Interviewer: The target is TusD, the sulfurtransferase complex subunit from Buchnera aphidicola, possibly just one domain of it. Its sequence is: MKYMLVITGPIYGNQNAITGLLFARNLFSSGNNISSIFFYCNGVTNANINYSPDYNEFNLLQAWIDLHKKFRVKLKICTSAALRRGVISNKKKNMNQISIHFQFIGLIEIVQEMKNCDRIIQF
The binder is a nanobody, and the first incumbent is: QVQLVESGGGLVQAGGSLRLSCAASGFTDDNRIVYWYRQAPGKEREWVAAINILLERTEYADSVKGRFTISRDNAKNTVYLQMNSLKPEDTAVYYCYVIYWDTYWGQGTQVTVSA

In silico complex, binder last:
Amino acid sequence: MKYMLVITGPIYGNQNAITGLLFARNLFSSGNNISSIFFYCNGVTNANINYSPDYNEFNLLQAWIDLHKKFRVKLKICTSAALRRGVISNKKKNMNQISIHFQFIGLIEIVQEMKNCDRIIQF
Amino acid sequence: QVQLVESGGGLVQAGGSLRLSCAASGFTDDNRIVYWYRQAPGKEREWVAAINILLERTEYADSVKGRFTISRDNAKNTVYLQMNSLKPEDTAVYYCYVIYWDTYWGQGTQVTVSA
């Protein structure tokens, strides 16, 4: 089956995004495919390279990147949600806060991709 | 329509250099990420280097840091991989992989490093 995961949970503050990562790992281990992992709402904070987990905390950003490098699953960040939350800026290139492995995308474009997926699951 | 053409592979002695090119057409903006992957016989494809065209930032696998450099031309249509201090372990088919609206693989170019 071909999935899209929508991550609305932040990199820090609750377990929703980590649950999404674990689900993604299970999908790949079960022979399923993930078209994209779409980071929306507070989920856009997952792409921020300036987040510094405590030494005993799970490094969720690196885990997303590792998943991407291994399975080539696309990591897509909502442009408008990132702007609204101050993760990026229109005028100033504060985009150096974002991991290079995330691609910006708009809602029209992601909806077109959703049409090609069998399942869409939000975390 | 997006088209990708890799070139620059070949046979080289250990310690030598090669420059790979990924020439691309059909992109209308800079919102893309270009990867070099490689695949040795009997192994899975592995990530080597990346450039995010929009962010103008690069990253390298630990095995190639300090030896390989990814770059692009001024028109941003061609991405290069400069490979220096080549080792026999670098022998593989090298693939250009582009994430844009969709994803695109090049056909691959063979790099062979003799001892």
């Amino acid at each position: 089956m071909k999935y899209m995961l929508v991550i609305t949970g932040p990199i820090y503050g609750n377990q929703n995004a980590i649950t999404g990562l674990l689900f993604a790992r299970n999908l790949f281990s079960s022979g399923n495919n993930i078209s994209s992992i779409f980071f929306y709402c507070n989920g856009v904070t997952n792409a921020n390279i300036n987040y510094s987990p405590d030494y005993n905390e799970f490094n969720l950003l690196q885990a997303w990147i590792d998943l991407h490098k291994k399975f080539r699953v696309k990591l897509k960040i909502c442009t408008s949600a990132a702007l609204r939350r101050g993760v990026i800026s229109n005028k100033k290139k504060n985009m150096n806060q974002i991991s290079i492995h995330f691609q910006f995308i708009g809602l029209i474009e992601i909806v077109q991709e959703m049409k090609n997926c069998d399942r869409i699951i939000q975390f | 329509q997006v088209q990708l053409v890799e070139s620059g592979g070949g046979l080289v002695q250990a310690g030598g250099s090669l420059r790979l090119s990924c020439a691309a057409s059909g992109f209308t903006d800079d919102n893309r990420i270009v990867y070099w992957y490689r695949q040795a016989p009997g192994k899975e494809r592995e990530w080597v280097a990346a450039i995010n065209i929009l962010l103008e930032r690069t990253e390298y696998a630990d095995s190639v840091k300090g030896r390989f450099t990814i770059s692009r031309d001024n028109a941003k249509n061609t991405v290069y991989l400069q490979m220096n201090s080549l080792k026999p372990e670098d022998t593989a088919v090298y693939y250009c992989y582009v994430i844009y609206w969709d994803t695109y693989w090049g056909q691959g170019t063979q790099v062979t490093v003799s001892a």

Designer: Residues are numbered sequentially along each chain shown. The structures and the binding effects here are all computed estimates, and only experiments could confirm them.

Interviewer: Hypothetically, would Trp101Lys, in CDR3, make this binder worse at binding the target or better?

Designer: Better, by prediction, so Lys101 is carried forward. Trp101 packs against the target's Glu109. Lys101 makes only slight contact with the target's Lys74, Gln103 and Glu113. Perhaps a positive charge suits the acidic residues nearby better than a large aromatic ring does, though the sparse new contacts don't fully explain the gain.

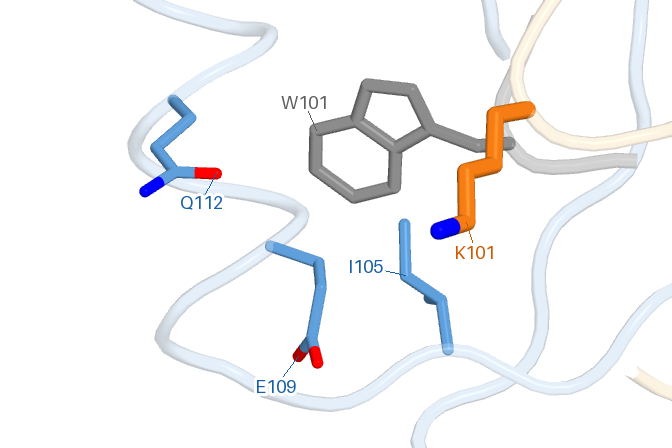
Trp101Lys, with the old side chain in gray, the new one in orange and the target's Ile105, Glu109 and Gln112 in blue. Only one of the repeated predictions is pictured each time, with dashes for its possible hydrogen bonds; the text follows the consensus of the predictions, so the two can differ.

Interviewer: Next is a pair, Arg32Tyr/Ile99Thr, in CDR1 and CDR3. Would it hurt how this binder sticks to the target?

Designer: Yes, it's predicted to hurt, and the incumbent stays. Residue 32 only grazes the target's Gln103, whether it is arginine or tyrosine. Ile99 packs on the target's Lys74, whereas Thr99 merely brushes Gln103. The binder's Ile33 gains packing on Gln103, but that doesn't make up the loss. The lost packing at 99 is a plausible cause, though the pair alone can't prove it.

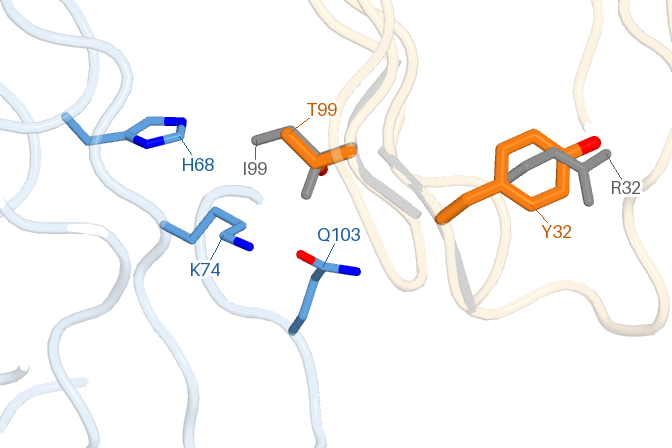
Arg32Tyr/Ile99Thr, beside the target's His68, Lys74 and Gln103.

Interviewer: Is the Asn31Asp/Tyr35Phe variant, with both mutations in CDR1, a stronger binder than the incumbent?

Designer: No, it is predicted to be far weaker, and it is dropped. In the incumbent, Asn31 hydrogen-bonds through its backbone to the target's Gln103 and through its side chain to the backbone of Phe104. Tyr35 hydrogen-bonds to the target's His68 and His101 and packs on both. The variant's modelled pose can't be trusted, so there are no new contacts to compare. The added negative charge and the lost hydroxyl are both suspects, and nothing here separates them.

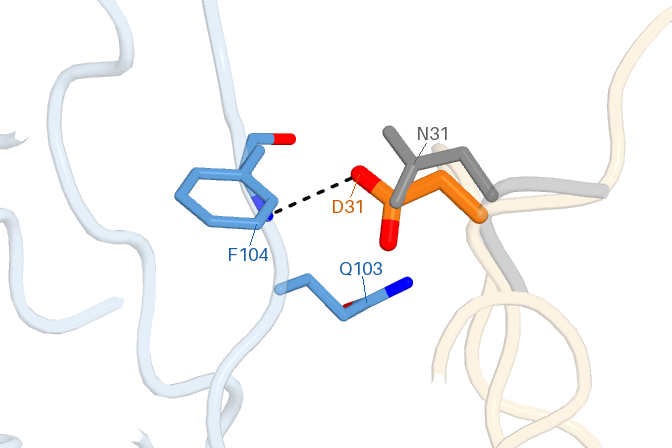
Asn31Asp, from the Asn31Asp/Tyr35Phe variant, beside the target's Gln103 and Phe104.

Interviewer: Moving to CDR2, would Asn52Ile/Arg57Asn make the binder worse at binding the target or better?

Designer: Much worse, according to the predictions, so the incumbent holds. Asn52's side chain hydrogen-bonds to the backbone of the target's Ile100 and Phe102. Arg57 reaches the backbone of Ile98 and packs on Asn96 and Ile100. The variant has no reliable pose. Isoleucine can't make Asn52's side-chain hydrogen bonds, which probably matters, but the share owed to Arg57Asn is unknown.

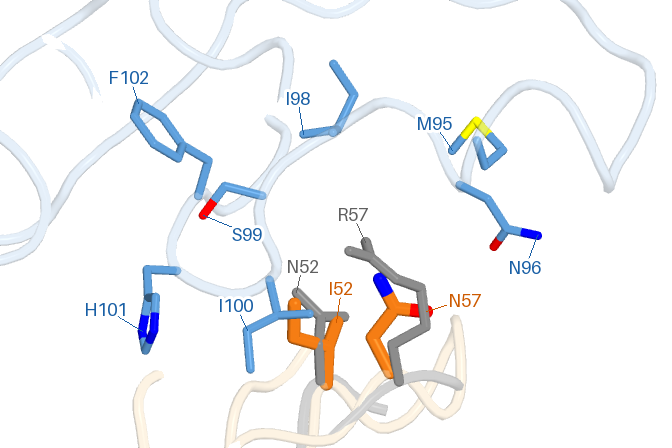
Asn52Ile/Arg57Asn laid onto the earlier design's pose, near the target's Asn96, Ile98, Ile100 and Phe102.

Interviewer: Now Ile99Thr in CDR3, without any change at 32. Would that hurt how the binder sticks to the target?

Designer: Yes, it's predicted to hurt, so Ile99 stays. The contacts don't show why: Thr99 still packs on the target's Lys74 and adds Gln103, and Ile33 gains packing on Gln103 too. One inference is that threonine's polarity suits this spot less well than a purely greasy side chain. The result also shows that this mutation is enough for a loss without Arg32Tyr.

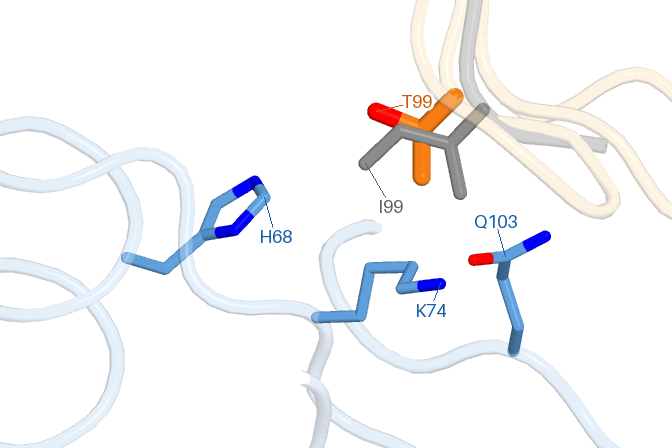
Ile99Thr on its own, beside the target's His68, Lys74 and Gln103.

Interviewer: Is the Glu59Asn variant, changed in CDR2, a stronger binder than the incumbent?

Designer: No, weaker, by prediction, and the incumbent remains. Glu59 forms a salt bridge with the target's Lys69, hydrogen-bonds to His101, and packs on His101 and Ile100. Asn59 keeps only the packing on Ile100. Asparagine has no charge to pair with the lysine, which likely accounts for much of the loss. The binder's Leu55 also loses its packing on the target's Met95.

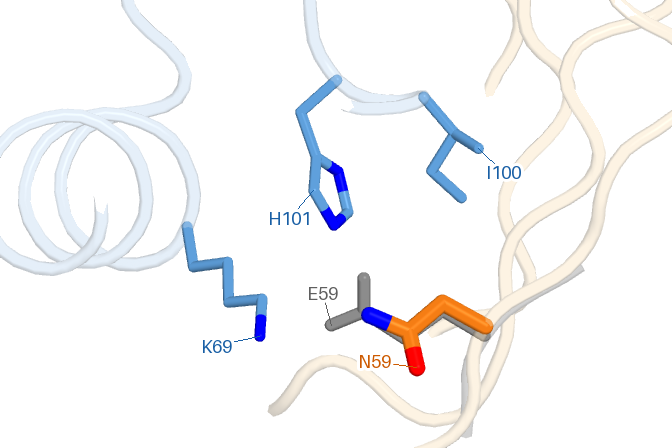
Glu59Asn, facing the target's Lys69, Ile100 and His101.

Interviewer: Asn52 comes up again, this time alone, as Asn52Gly. Worse at binding the target, or better?

Designer: Far worse, the predictions say, and Asn52 is kept. Glycine has no side chain to hydrogen-bond to the backbone of the target's Ile100 and Phe102, and it scarcely meets Ile100 at all. Leu55 loses its packing on Met95 as well. Losing those hydrogen bonds is the likeliest reason. Since this variant isolates position 52, it suggests that Asn52Ile could have done much of the damage in the earlier pair.

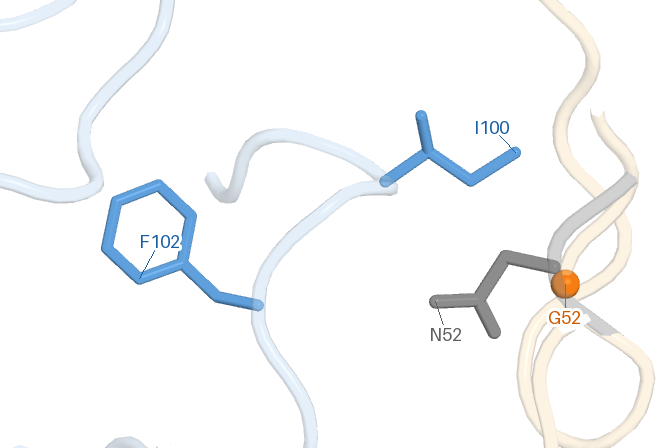
Asn52Gly, near the target's Ile100 and Phe102.

Interviewer: What about Ala50Trp, also in CDR2? Would it hurt how the binder sticks to the target?

Designer: Yes, and the predicted harm is large, so Ala50 stays. Alanine sits lightly against the target's Ile100 and His101. With tryptophan, the model settles on no dependable pose, so the contacts can't explain the result. Sheer size is the natural suspect: there may be no room for so large a side chain.

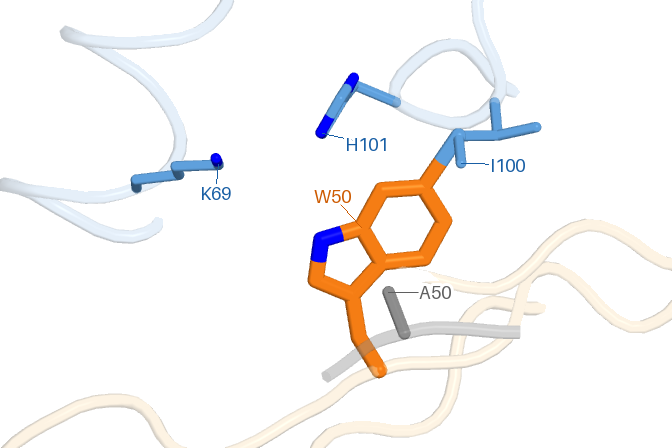
Ala50Trp, near the target's Lys69, Ile100 and His101.

Interviewer: Is the Ala50Leu variant, with a smaller side chain than tryptophan, a stronger binder than the incumbent?

Designer: No, about equivalent, by prediction, so it isn't carried forward. Leu50 packs on the target's Ile100, Leu55 joins it there, and the backbone of Ile99 gains a hydrogen bond to Gln103. Against that, Tyr35 loses its hydrogen bond and packing with His101, and Glu59 loses its packing there. The greasy gains and the losses around the histidine appear to cancel.

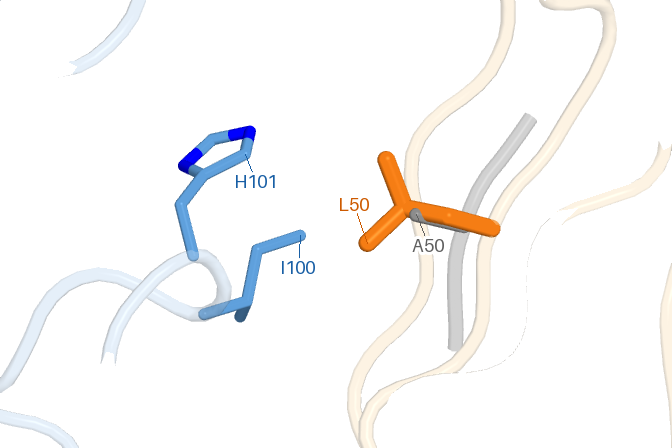
Ala50Leu, beside the target's Ile100 and His101.

Interviewer: Another pair: Leu55Phe in CDR2 with Ile99Val in CDR3. Would it make the binder worse at binding the target or better?

Designer: Better, by prediction, and both mutations enter the new incumbent. Leu55 packs on the target's Met95 and Ile98, while Phe55 packs on Ser89, Ile98, Ile100 and Phe104. Val99 keeps Ile99's packing on Lys74, and its backbone hydrogen-bonds to Gln103. Ile33 also packs on Gln103, and Lys101's backbone hydrogen-bonds to Lys74, though Leu54 loses its packing on Phe104. A broad aromatic ring among greasy target residues is a sensible explanation, but the credit can't be divided between the two mutations.

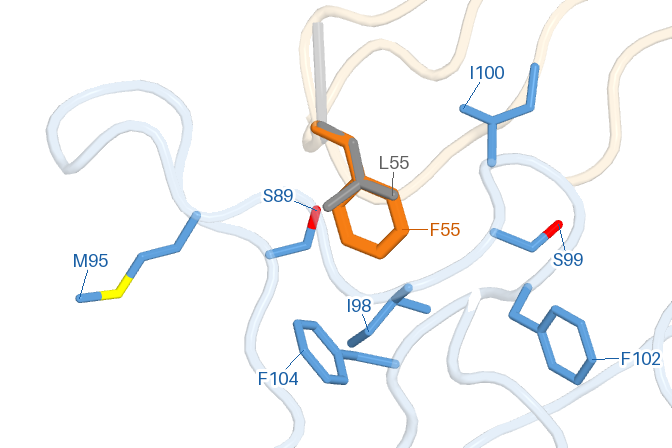
Leu55Phe, from the Leu55Phe/Ile99Val variant, among the target's Ser89, Ile98, Ile100 and Phe104.

Interviewer: Would Tyr100Phe, in CDR3, hurt how the binder sticks to the target?

Designer: No, likely no real effect, so the incumbent keeps Tyr100. The contact here is a hydrogen bond from residue 100's backbone to the target's Gln103, and it survives the swap. Phenylalanine lacks only tyrosine's hydroxyl, which has no listed contact with the target, so a neutral prediction makes sense.

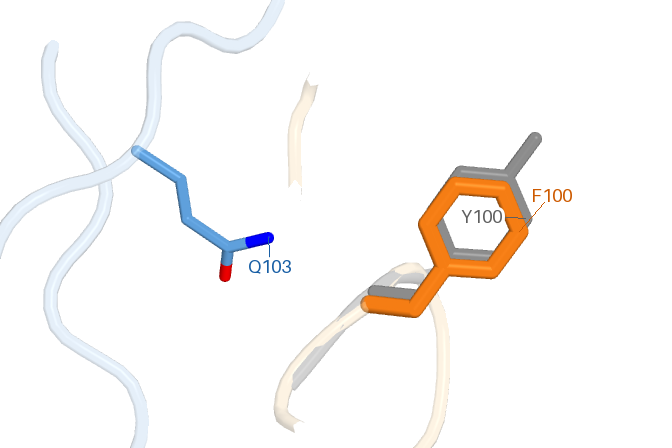
Tyr100Phe, beside the target's Gln103.

Interviewer: Is the Asn31Phe/Tyr35Ile variant, back in CDR1, a stronger binder than the incumbent?

Designer: No, it is predicted to be far weaker, and it is set aside. Asn31 still has its backbone hydrogen bond to the target's Gln103 and its side-chain bond to the backbone of Phe104, and Tyr35 still engages His68 and His101. The variant has no trustworthy pose. Both new side chains are greasy and can't replace the polar side-chain bonds, which may be the trouble, but the two effects remain tangled.

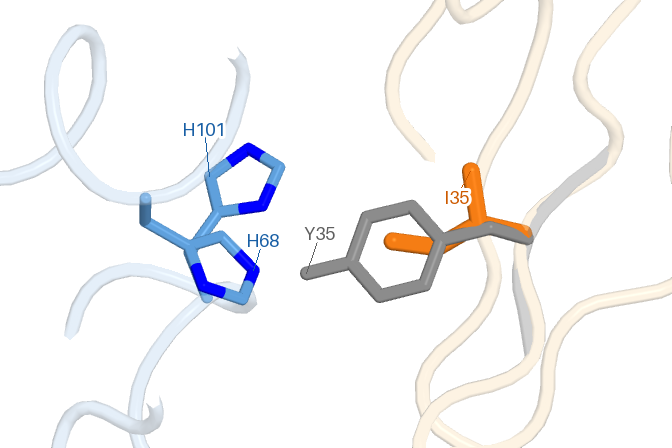
Tyr35Ile, from the Asn31Phe/Tyr35Ile variant, laid onto the earlier design's pose near the target's His68 and His101.

Interviewer: And Asp102Ser, in CDR3: worse at binding the target, or better?

Designer: Neither better nor worse, by prediction, and the incumbent stands. Both aspartate and serine only skim the target's Lys74. Aspartate's negative charge might look useful beside a lysine, but the model shows no salt bridge between them, so little seems to be lost with it.

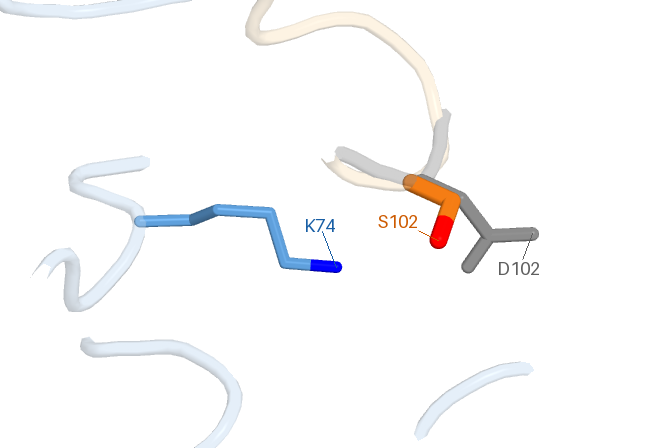
Asp102Ser, beside the target's Lys74.

Interviewer: Would Leu54Tyr, in CDR2, hurt how the binder sticks to the target?

Designer: No, it's expected to make no real difference, and Leu54 stays. Leu54 just touches the target's Phe104, while Tyr54 packs on it properly, as one aromatic ring can on another. But neighbouring Phe55 loses its packing on Ile100, which probably offsets the gain.

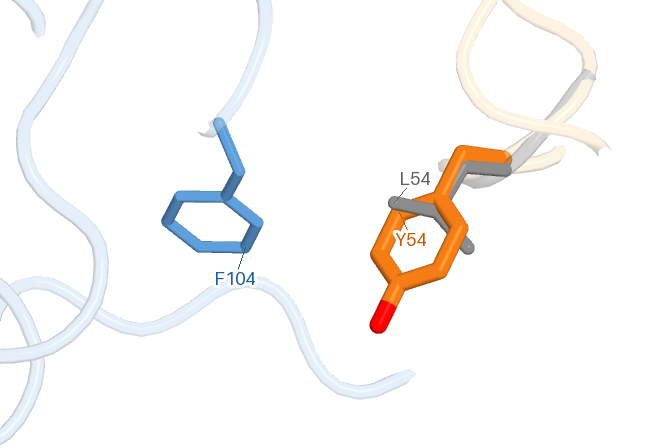
Leu54Tyr, beside the target's Phe104.

Interviewer: Is the Asn52Ile/Arg57Val variant, again in CDR2, a stronger binder than the incumbent?

Designer: No, far weaker, by prediction, so both original residues remain. The variant has no dependable pose. Neither isoleucine nor valine can supply the side-chain hydrogen bonds that Asn52 makes to the backbone of the target's Ile100 and Phe102, and Arg57 to that of Ile98. That fits the large loss, though Arg57's own share is still unmeasured by any single change.

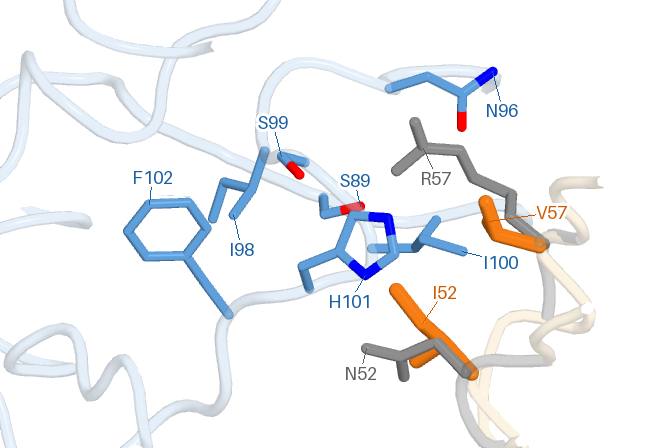
Asn52Ile/Arg57Val laid onto the earlier design's pose, near the target's Ile98, Ile100 and Phe102.

Interviewer: Ile33Arg/Phe55Ser changes CDR1 and CDR2 together. Would it make the binder worse at binding the target or better?

Designer: Far worse, by prediction, and the incumbent is unchanged. Ile33 packs on the target's His101 and Gln103, and Phe55 on Ser89, Ile98, Ile100 and Phe104. The variant again lacks a reliable pose. It swaps two greasy side chains for a charged one and a small polar one, a poor match for that packing, but which mutation costs more can't be told.

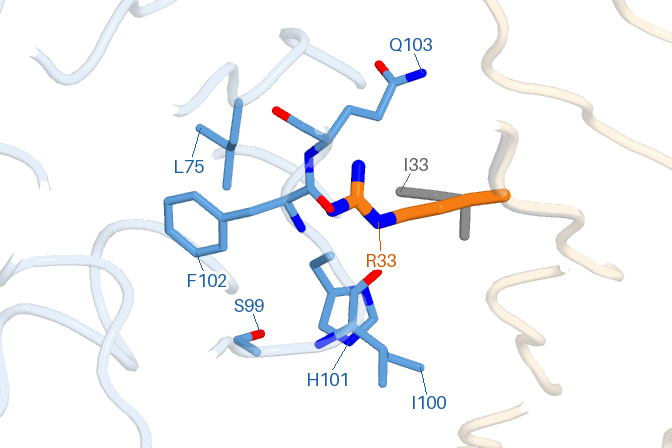
Ile33Arg, from the Ile33Arg/Phe55Ser variant, laid onto the earlier design's pose near the target's Ile100, His101 and Gln103.

Interviewer: Would Tyr35Asn, a single change in CDR1, hurt how the binder sticks to the target?

Designer: No, it should help, actually, and Asn35 joins the incumbent. That is surprising, because Tyr35's hydrogen bonds and packing with the target's His68 and His101 disappear, and Asn35 barely meets His68. In exchange, the binder's Trp47 packs on His101, and Tyr97's side chain hydrogen-bonds to the backbone of Arg72. A smaller side chain may let the neighbours settle better, but the contacts don't settle the matter.

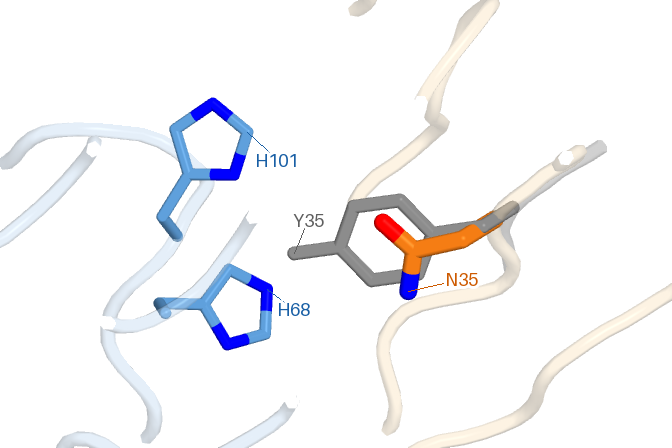
Tyr35Asn, beside the target's His68 and His101.

Interviewer: Which design comes out best overall?

Designer: The one just reached, carrying Tyr35Asn, Leu55Phe, Ile99Val and Trp101Lys. It is predicted to bind far better than the starting design, and its modelled interface is a confident one. Its sequence is: QVQLVESGGGLVQAGGSLRLSCAASGFTDDNRIVNWYRQAPGKEREWVAAINILFERTEYADSVKGRFTISRDNAKNTVYLQMNSLKPEDTAVYYCYVVYKDTYWGQGTQVTVSA

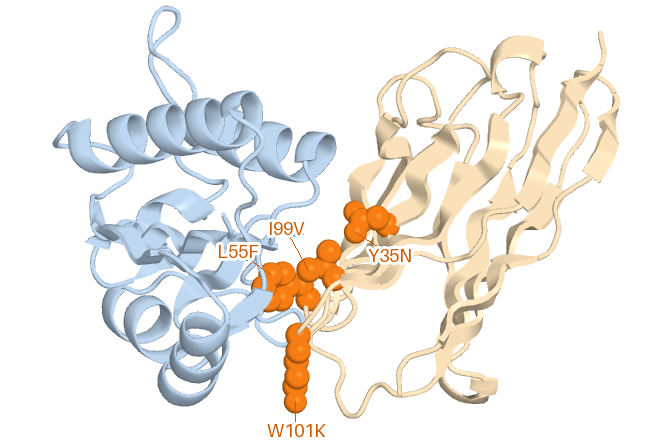
The whole complex, with the target in pale blue, the binder in pale orange and the side chains that differ from the start as orange spheres.

Interviewer: So what does this target want from a binder?

Designer: The predictions favor a polar side chain at 52 that can hydrogen-bond to the backbone of the target's Ile100 and Phe102. Asparagine does this, and every replacement tried there comes with a large predicted loss, including glycine alone. At 59 they favor a negative charge to pair with the target's Lys69.

Around these, greasy contact helps. Phenylalanine at 55 covers the target's Ile98, Ile100 and Phe104, and valine at 99 sits against Lys74, though those two arrive together and share the credit. Threonine at 99 is disfavored even alone. Ile33 looks worth keeping, but it is tested only alongside a change at 55.

Asn31 and Arg57 also make hydrogen bonds worth preserving, with the caveat that each is changed only in pairs. Tyr35 is dispensable, since asparagine there is predicted to be better. That shifts some suspicion for the two failed CDR1 pairs onto position 31, without proving it. At 101, lysine is preferred to tryptophan.

Avoid a very bulky side chain at 50, where tryptophan is predicted to be ruinous and leucine merely neutral. The single changes tried at 54, 100 and 102 make little predicted difference, so those positions offer some freedom.